Scientist: The target is a glutathione S-transferase family protein from Oligoflexus: MLKVYGNPNTRTMRVLWLLEELQVPSELQPVDLRKGEHHHPDYWRINPFGKVPCIAIESFSLAETSAICTWLADQHRERELIPAAGSRARGTHDQWLSFALTELEAPLWLVLKNTKLLPEVQRVPAIIPQALDDFARSCRIFAAHMQARPFVLGDNFQVVDIFMTSLVSWAQSLDAPGLDKGLVEYRDRMTQRPGFQRFREKYLEPAL

The starting minibinder has 75 residues: MTVEELAAEMLKKLSNVSDEDIEKVIANDDELKKGLKELGVDPKKFKKAFVKARGGFGLITMQDILYILEKLRRR

In silico complex, binder last:
């Protein structure tokens, strides 16, 4: 049984959403970051970096959401959620995944840390305008690419769309500049997917 | 007001409110209170879903709130 260690309201959602798209059963093992459970010795045996999410199956464990998601998609080729390794399409997919993490997520993470996550005494408020400006420039590149494309690679939903959707949602929550109507509509279309709806119902709606 | 307008007001007024104060803020705001009553949404159930959706990063969008309201409204 595949185990997912994390919290569905963090980057863990990327893994949980992908597993619904793949229709792969998994068992969520909650790790409460507010209680410091990611620092417990039992967790460190599975993931010596002490971060979430992490997956485990048999004697194998893997951290980092992009590594986890591309590996899982590659294990389920019949679902066609990532281009074949070595193909030109896979090169383009991995290009955009790298862009998502380094050019969109990194600046948003700086904003999030310095506005919501770090204790106030540890924040560096002066970094926020630069991070928002960097995000806005990168977001314009992404928005231009998405003109006339329903998904990042064109006609088909891929792993990278999970990451881009997550980051547009972060940007919306932070009121970050550079989100045009097309990117918001793209995010909305992604959240209408049955796989996303199953993820939300299973993990974000406790007992409605 | 429309469900979209209510969601926008809830985003504006609740985004930075602590988990334990959400019900109190709703109860003291005539607009939010009336909006939830018109939809038949229990404020206690709304708080629970809202807290879960914004999670550990405190990130929530108008669409998350719309989704919660549509799922909890009567009918």
């Amino acid at each position: 049984m595949l185990k997912v260690y994390g919290n569905p309201n963090t980057r863990t959602m990327r893994v949980l959403w992908l597993l619904e798209e793949l229709q792969v059963p998994s068992e969520l093992q909650p790790v409460d970051l507010r209680k410091g459970e990611h620092h417990h010795p039992d967790y460190w045996r599975i993931n010596p970096f002490g971060k979430v999410p992490c997956i485990a199956i048999e004697s194998f464990s893997l951290a980092e959401t992009s590594a986890i998601c591309t590996w899982l998609a590659d294990q389920h080729r019949e679902r066609e959620l990532i281009p074949a390794a070595g193909s030109r399409a896979r090169g383009t997919h991995d290009q955009w995944l790298s862009f998502a993490l380094t050019e969109l997520e990194a600046p948003l993470w700086l904003v999030l840390k310095n506005t919501k996550l770090l204790p106030e005494v540890q924040r560096v408020p002066a970094i926020i305008p630069q991070a928002l400006d960097d995000f806005a420039r990168s977001c314009r590149i992404f928005a231009a690419h998405m003109q006339a494309r329903p998904f990042v690679l064109g006609d088909n939903f891929q792993v990278v769309d999970i990451f881009m959707t997550s980051l547009v949602s972060w940007a919306q929550s932070l009121d970050a500049p550079g989100l045009d109507k097309g990117l918001v509509e793209y995010r909305d279309r992604m959240t209408q997917r049955p796989g996303f709806q199953r993820f939300r119902e299973k993990y974000l709606e406790p007992a409605l | 007001m429309t469900v979209e307008e209510l969601a926008a007001e809830m985003l504006k007024k609740l985004s930075n409110v602590s988990d334990e104060d959400i019900e109190k803020v709703i109860a003291n705001d005539d607009e939010l209170k009336k909006g939830l009553k018109e939809l038949g949404v229990d404020p206690k159930k709304f708080k629970k879903a809202f807290v879960k959706a914004r999670g550990g990063f405190g990130l929530i969008t108008m669409q998350d709130i719309l989704y919660i309201l549509e799922k909890l409204r009567r009918r």

Where do they meet?

Colleague: The binder's loop puts F57 and L59 into a largely hydrophobic patch around the target's W109, L112, W170 and L174. Binder helix 4 reaches target N9, while helix 5 lies along R187, R200, E205 and L208. Every structure and effect described here is computed rather than measured.

Scientist: Does T to S at position 61 strengthen the binder's hold?

Colleague: No, predicted binding stays roughly where it was. In the binder's loop, T61 only grazes target S169, Q172, S173 and R187. With serine the pose shifts, S61 rests against target L204, and contacts appear elsewhere without a net benefit. Threonine stays.

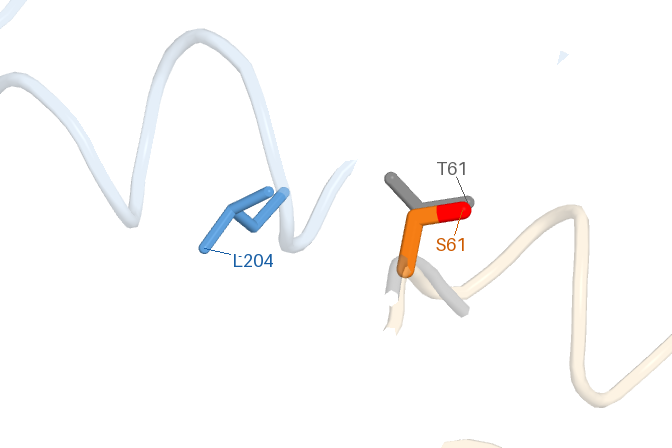
T to S at 61 near target L204, with the old side chain overlaid in gray, the new in orange and the target in blue. Throughout, dashed lines are the polar contacts of just the one model drawn; the text counts only contacts that most of the models share.

Scientist: If we swap K to M at position 48, does it hold any differently?

Colleague: Yes, it is predicted to lose hold, and the model cannot place the variant reliably. K48, in helix 4, has no lasting target contact, so contacts don't explain this. We keep lysine.

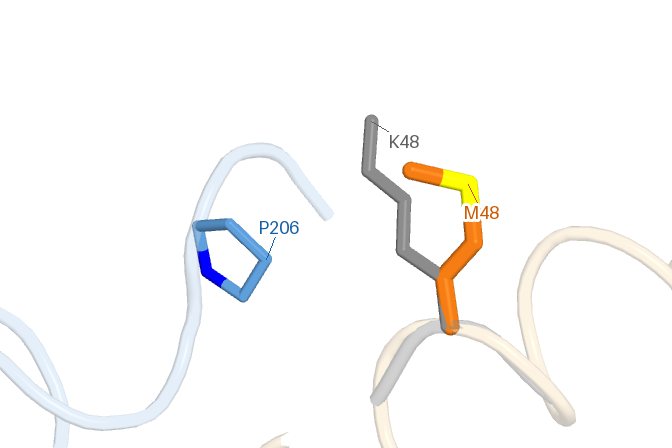
K to M at 48 on the parent's pose, with target P206.

Scientist: Does I to M at position 60 make it bind better?

Colleague: No, predicted binding stays about the same. Loop residue I60 hydrogen-bonds to target S173 through its backbone. In the shifted pose, M60 just brushes target N9 and L204, and binder F57 leaves target W109. The parent sequence is unchanged.

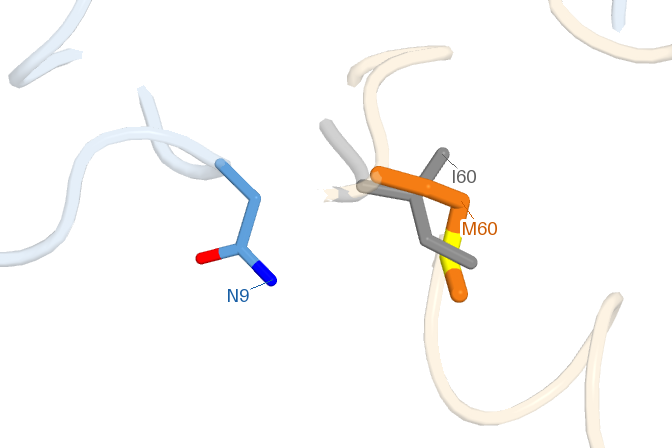
I to M at 60 in the new pose, with target N9.

Scientist: Is the interaction likely to be reinforced by L to G at position 59?

Colleague: No, the prediction is that it's undermined. L59 nestles against target L112, W170, S173 and L174, while the glycine variant has no dependable pose. Removing the side chain probably empties that patch and loosens the loop. Leucine stays.

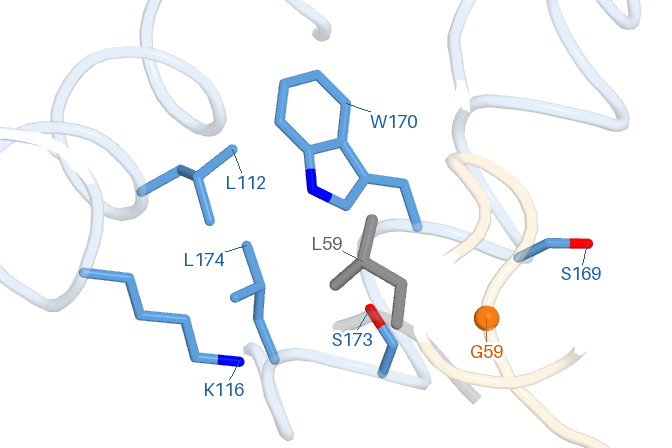
L to G at 59, with target L112, W170, S173 and L174.

Scientist: Might Q to L at position 63 bind more poorly?

Colleague: Yes, poorer binding is expected. Q63, in helix 5, hydrogen-bonds to target R187. Leucine cannot make that bond, which may be why no clear pose emerges. We keep glutamine.

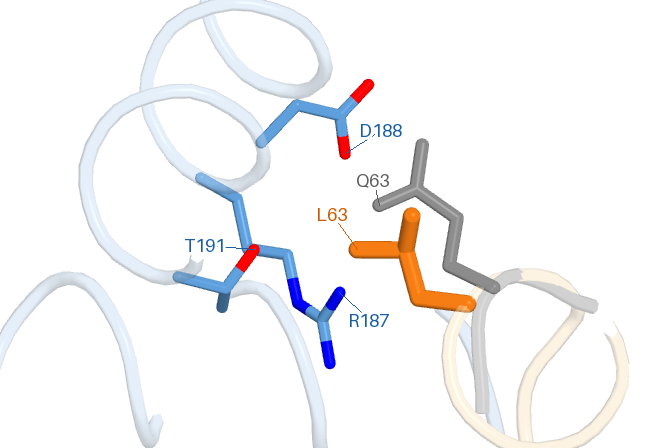
Q to L at 63 on the parent's pose, with target R187, D188 and T191.

Scientist: Does F to W at position 57 strengthen the hold?

Colleague: No, modelled binding gets weaker, and the placement becomes uncertain. F57 fits among target T10, W109, L112 and W170, where tryptophan's double ring may be too bulky. The swap is dropped.

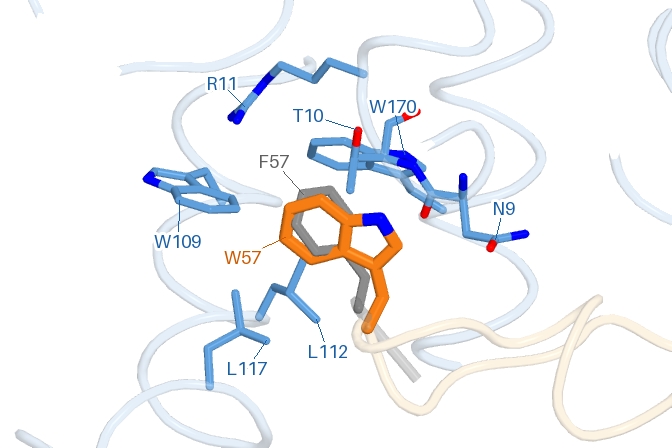
F to W at 57 on the parent's pose, with target T10, W109, L112 and W170.

Scientist: Does F to Y at position 57 change the hold?

Colleague: Yes, it loses hold in the prediction, again without a reliable pose. Tyrosine adds only a hydroxyl to the ring touching those same residues. Both replacements are larger and more polar, suggesting a snug, greasy pocket. Phenylalanine stays.

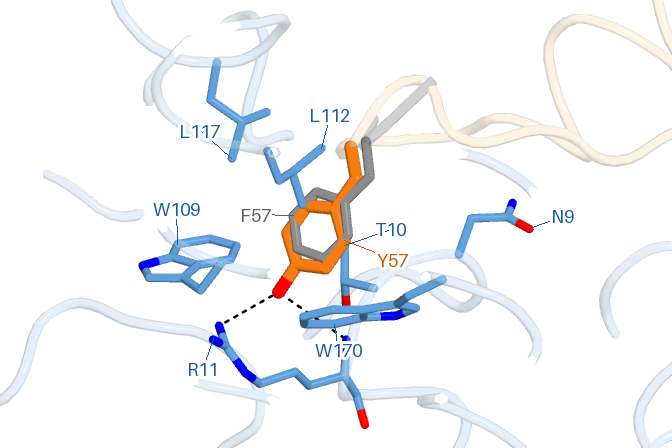
F to Y at 57, with target T10, W109, L112 and W170.

Scientist: Does L to P at position 59 improve binding?

Colleague: No, it's predicted to bind worse, with no settled pose. Proline probably cannot match leucine's reach toward target L112, W170 and L174, and it constrains the backbone too. We keep leucine.

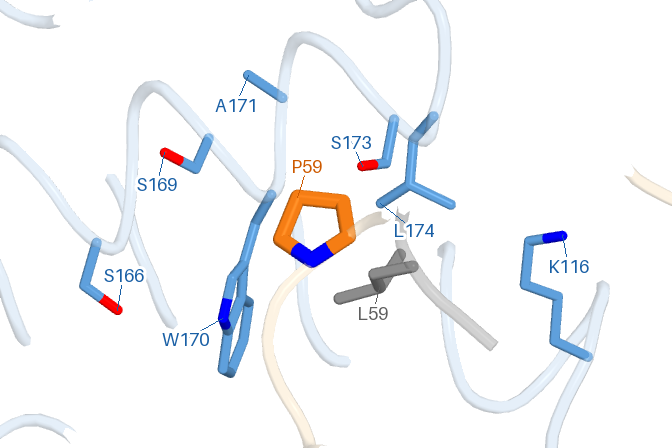
L to P at 59 on the parent's pose, with target W170, S173 and L174.

Scientist: Is G to P at position 56 likely to reinforce the interaction?

Colleague: Yes, the model has it reinforced. G56 hardly meets target N9 and L117, whereas P56 sits against target N7, T10 and L33. Its ring supplies nonpolar surface and may steady the loop ahead of binder F57. This variant becomes the parent sequence.

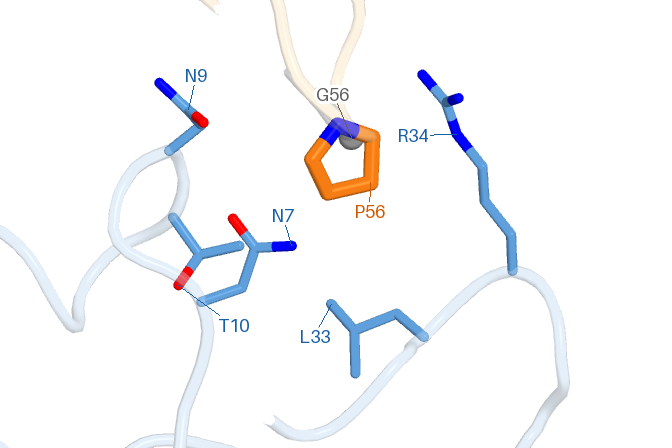
G to P at 56, with target N7, T10 and L33.

Scientist: Might A to I at position 53 bind more poorly?

Colleague: No, it is expected to bind better. A53, in helix 4, makes a backbone hydrogen bond to target N9, while I53 only skims N9 and L204. Binder P56 gains contact with N9, and binder K52 loses L204. These contacts don't clearly explain the gain, but I53 joins P56 in the parent sequence.

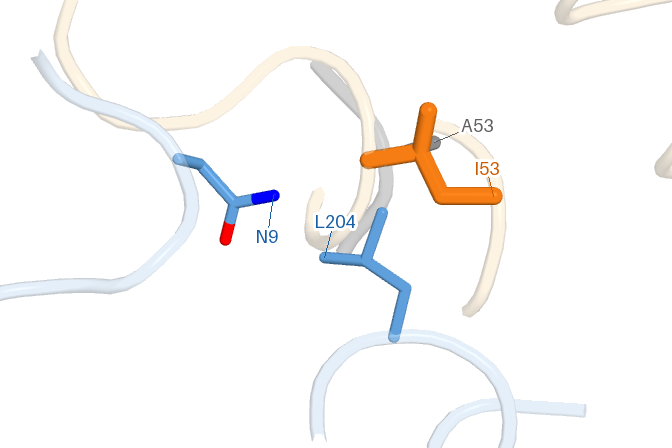
A to I at 53, with target N9 and L204.

Scientist: Does Y to K at position 67 strengthen the hold?

Colleague: No, predicted binding gets much weaker. Y67, in helix 5, lies against target R200, E205 and L208 and hydrogen-bonds to E205. The lysine variant has no trustworthy pose. Losing the broad ring and putting positive charge near R200 could both hurt. Tyrosine stays.

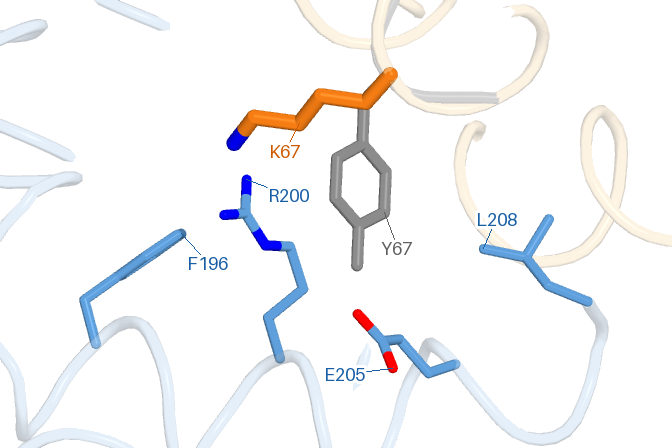
Y to K at 67 on the parent's pose, with target R200, E205 and L208.

Scientist: With K to M at position 52, is the hold any different?

Colleague: Yes, the modelled hold weakens. In helix 4, both side chains touch target A207, and the backbone bond to target N9 survives. Binder N16 loses a hydrogen bond to target K116, and binder P56 leaves N9, but the cause of the decline is unclear. We keep the parent sequence.

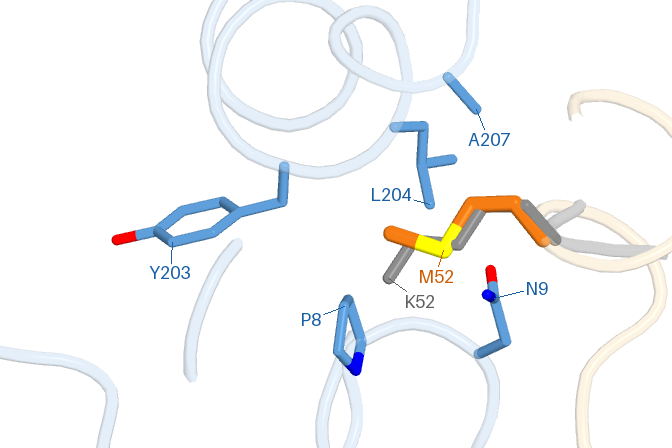
K to M at 52, with target N9 and A207.

Scientist: Does Q to A at position 63 make it bind better?

Colleague: No, computed binding is worse. In the present parent, Q63 hydrogen-bonds to target D188. The variant takes a different pose, with A63 merely grazing target P206 and A207. Together with the leucine result, this suggests a polar side chain helps position helix 5. Glutamine stays.

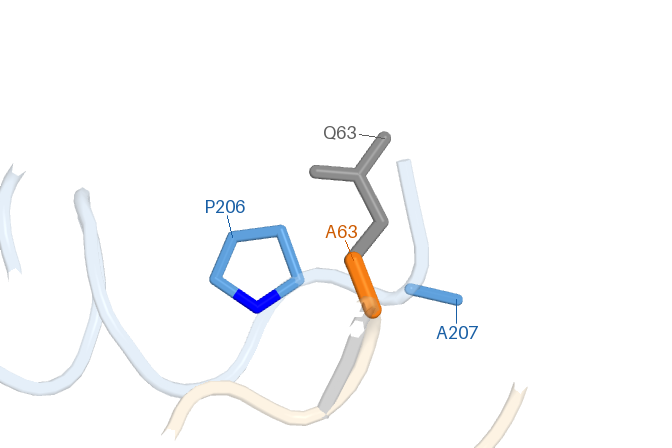
Q to A at 63 in the new pose, with target P206 and A207.

Scientist: Is L to M at position 59 likely to reinforce the interaction?

Colleague: No, it's predicted to undermine it. M59 keeps target L112, W170 and S173 but misses L174. Binder F57 also loses W170 and binder P56 loses N7, despite a new backbone bond from binder G58 to target K116. Leucine's branched shape seems to fit better, so it stays.

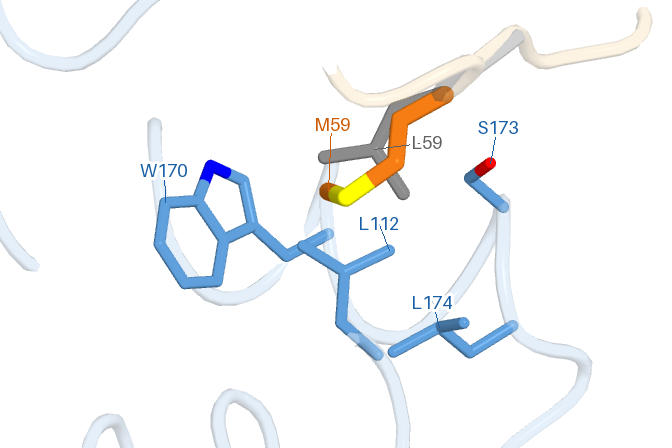
L to M at 59, with target L112, W170, S173 and L174.

Scientist: Might K to F at position 52 bind more poorly?

Colleague: No, much better binding is expected. F52 retains the backbone bond to target N9 and the A207 contact, and adds L204. Binder I53 now presses against target L204 and L208, and binder Q63 hydrogen-bonds to target R200. Binder N16 and P56 lose the same contacts as with methionine, and P56 also leaves N7, so those losses can evidently be outweighed. Since methionine doesn't help, the ring's shape probably matters beyond hydrophobicity. F52 is carried forward.

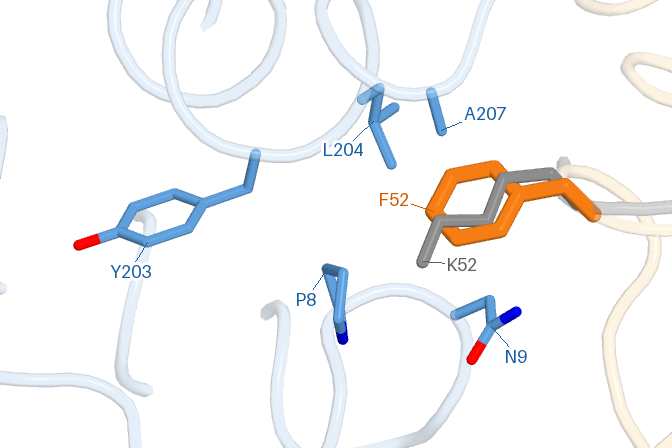
K to F at 52, with target N9, L204 and A207.

Scientist: Which design is best overall?

Colleague: The one combining F52, I53 and P56, with a confidently modelled interface and far better predicted binding than the start: MTVEELAAEMLKKLSNVSDEDIEKVIANDDELKKGLKELGVDPKKFKKAFVFIRGPFGLITMQDILYILEKLRRR

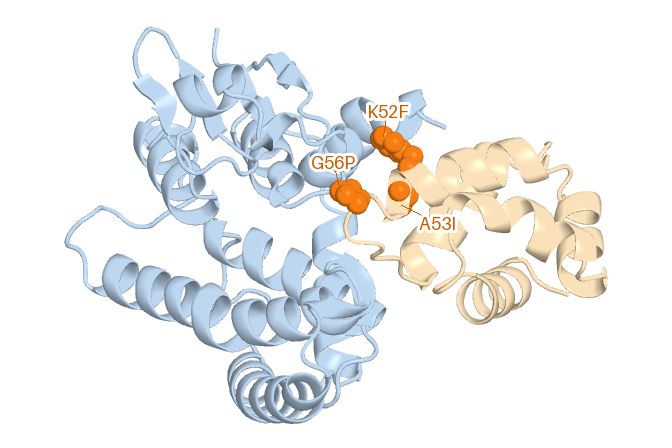
The final complex, with the target pale blue, the binder pale orange and the changed side chains as orange spheres.

Scientist: So what does this target want from a binder?

Colleague: The predictions favor a loop with proline at 56 against target T10 and L33, phenylalanine at 57 by W109 and W170, and leucine at 59 reaching L174. In helix 4, they favor an aromatic ring at 52 and a branched hydrophobic side chain at 53, covering target L204, A207 and L208. In helix 5, they favor glutamine at 63, bonding to target D188, T191 and R200, and tyrosine at 67 against R200 and L208. Salt bridges from binder D19 to target R34 and binder K71 to target E205 also appear, though no swap tests them.

Positions 60 and 61 tolerate the conservative swaps tried. The predictions argue against larger, more polar rings at 57, glycine, proline or methionine at 59, nonpolar side chains at 63, lysine at 67, and methionine at 48 or 52.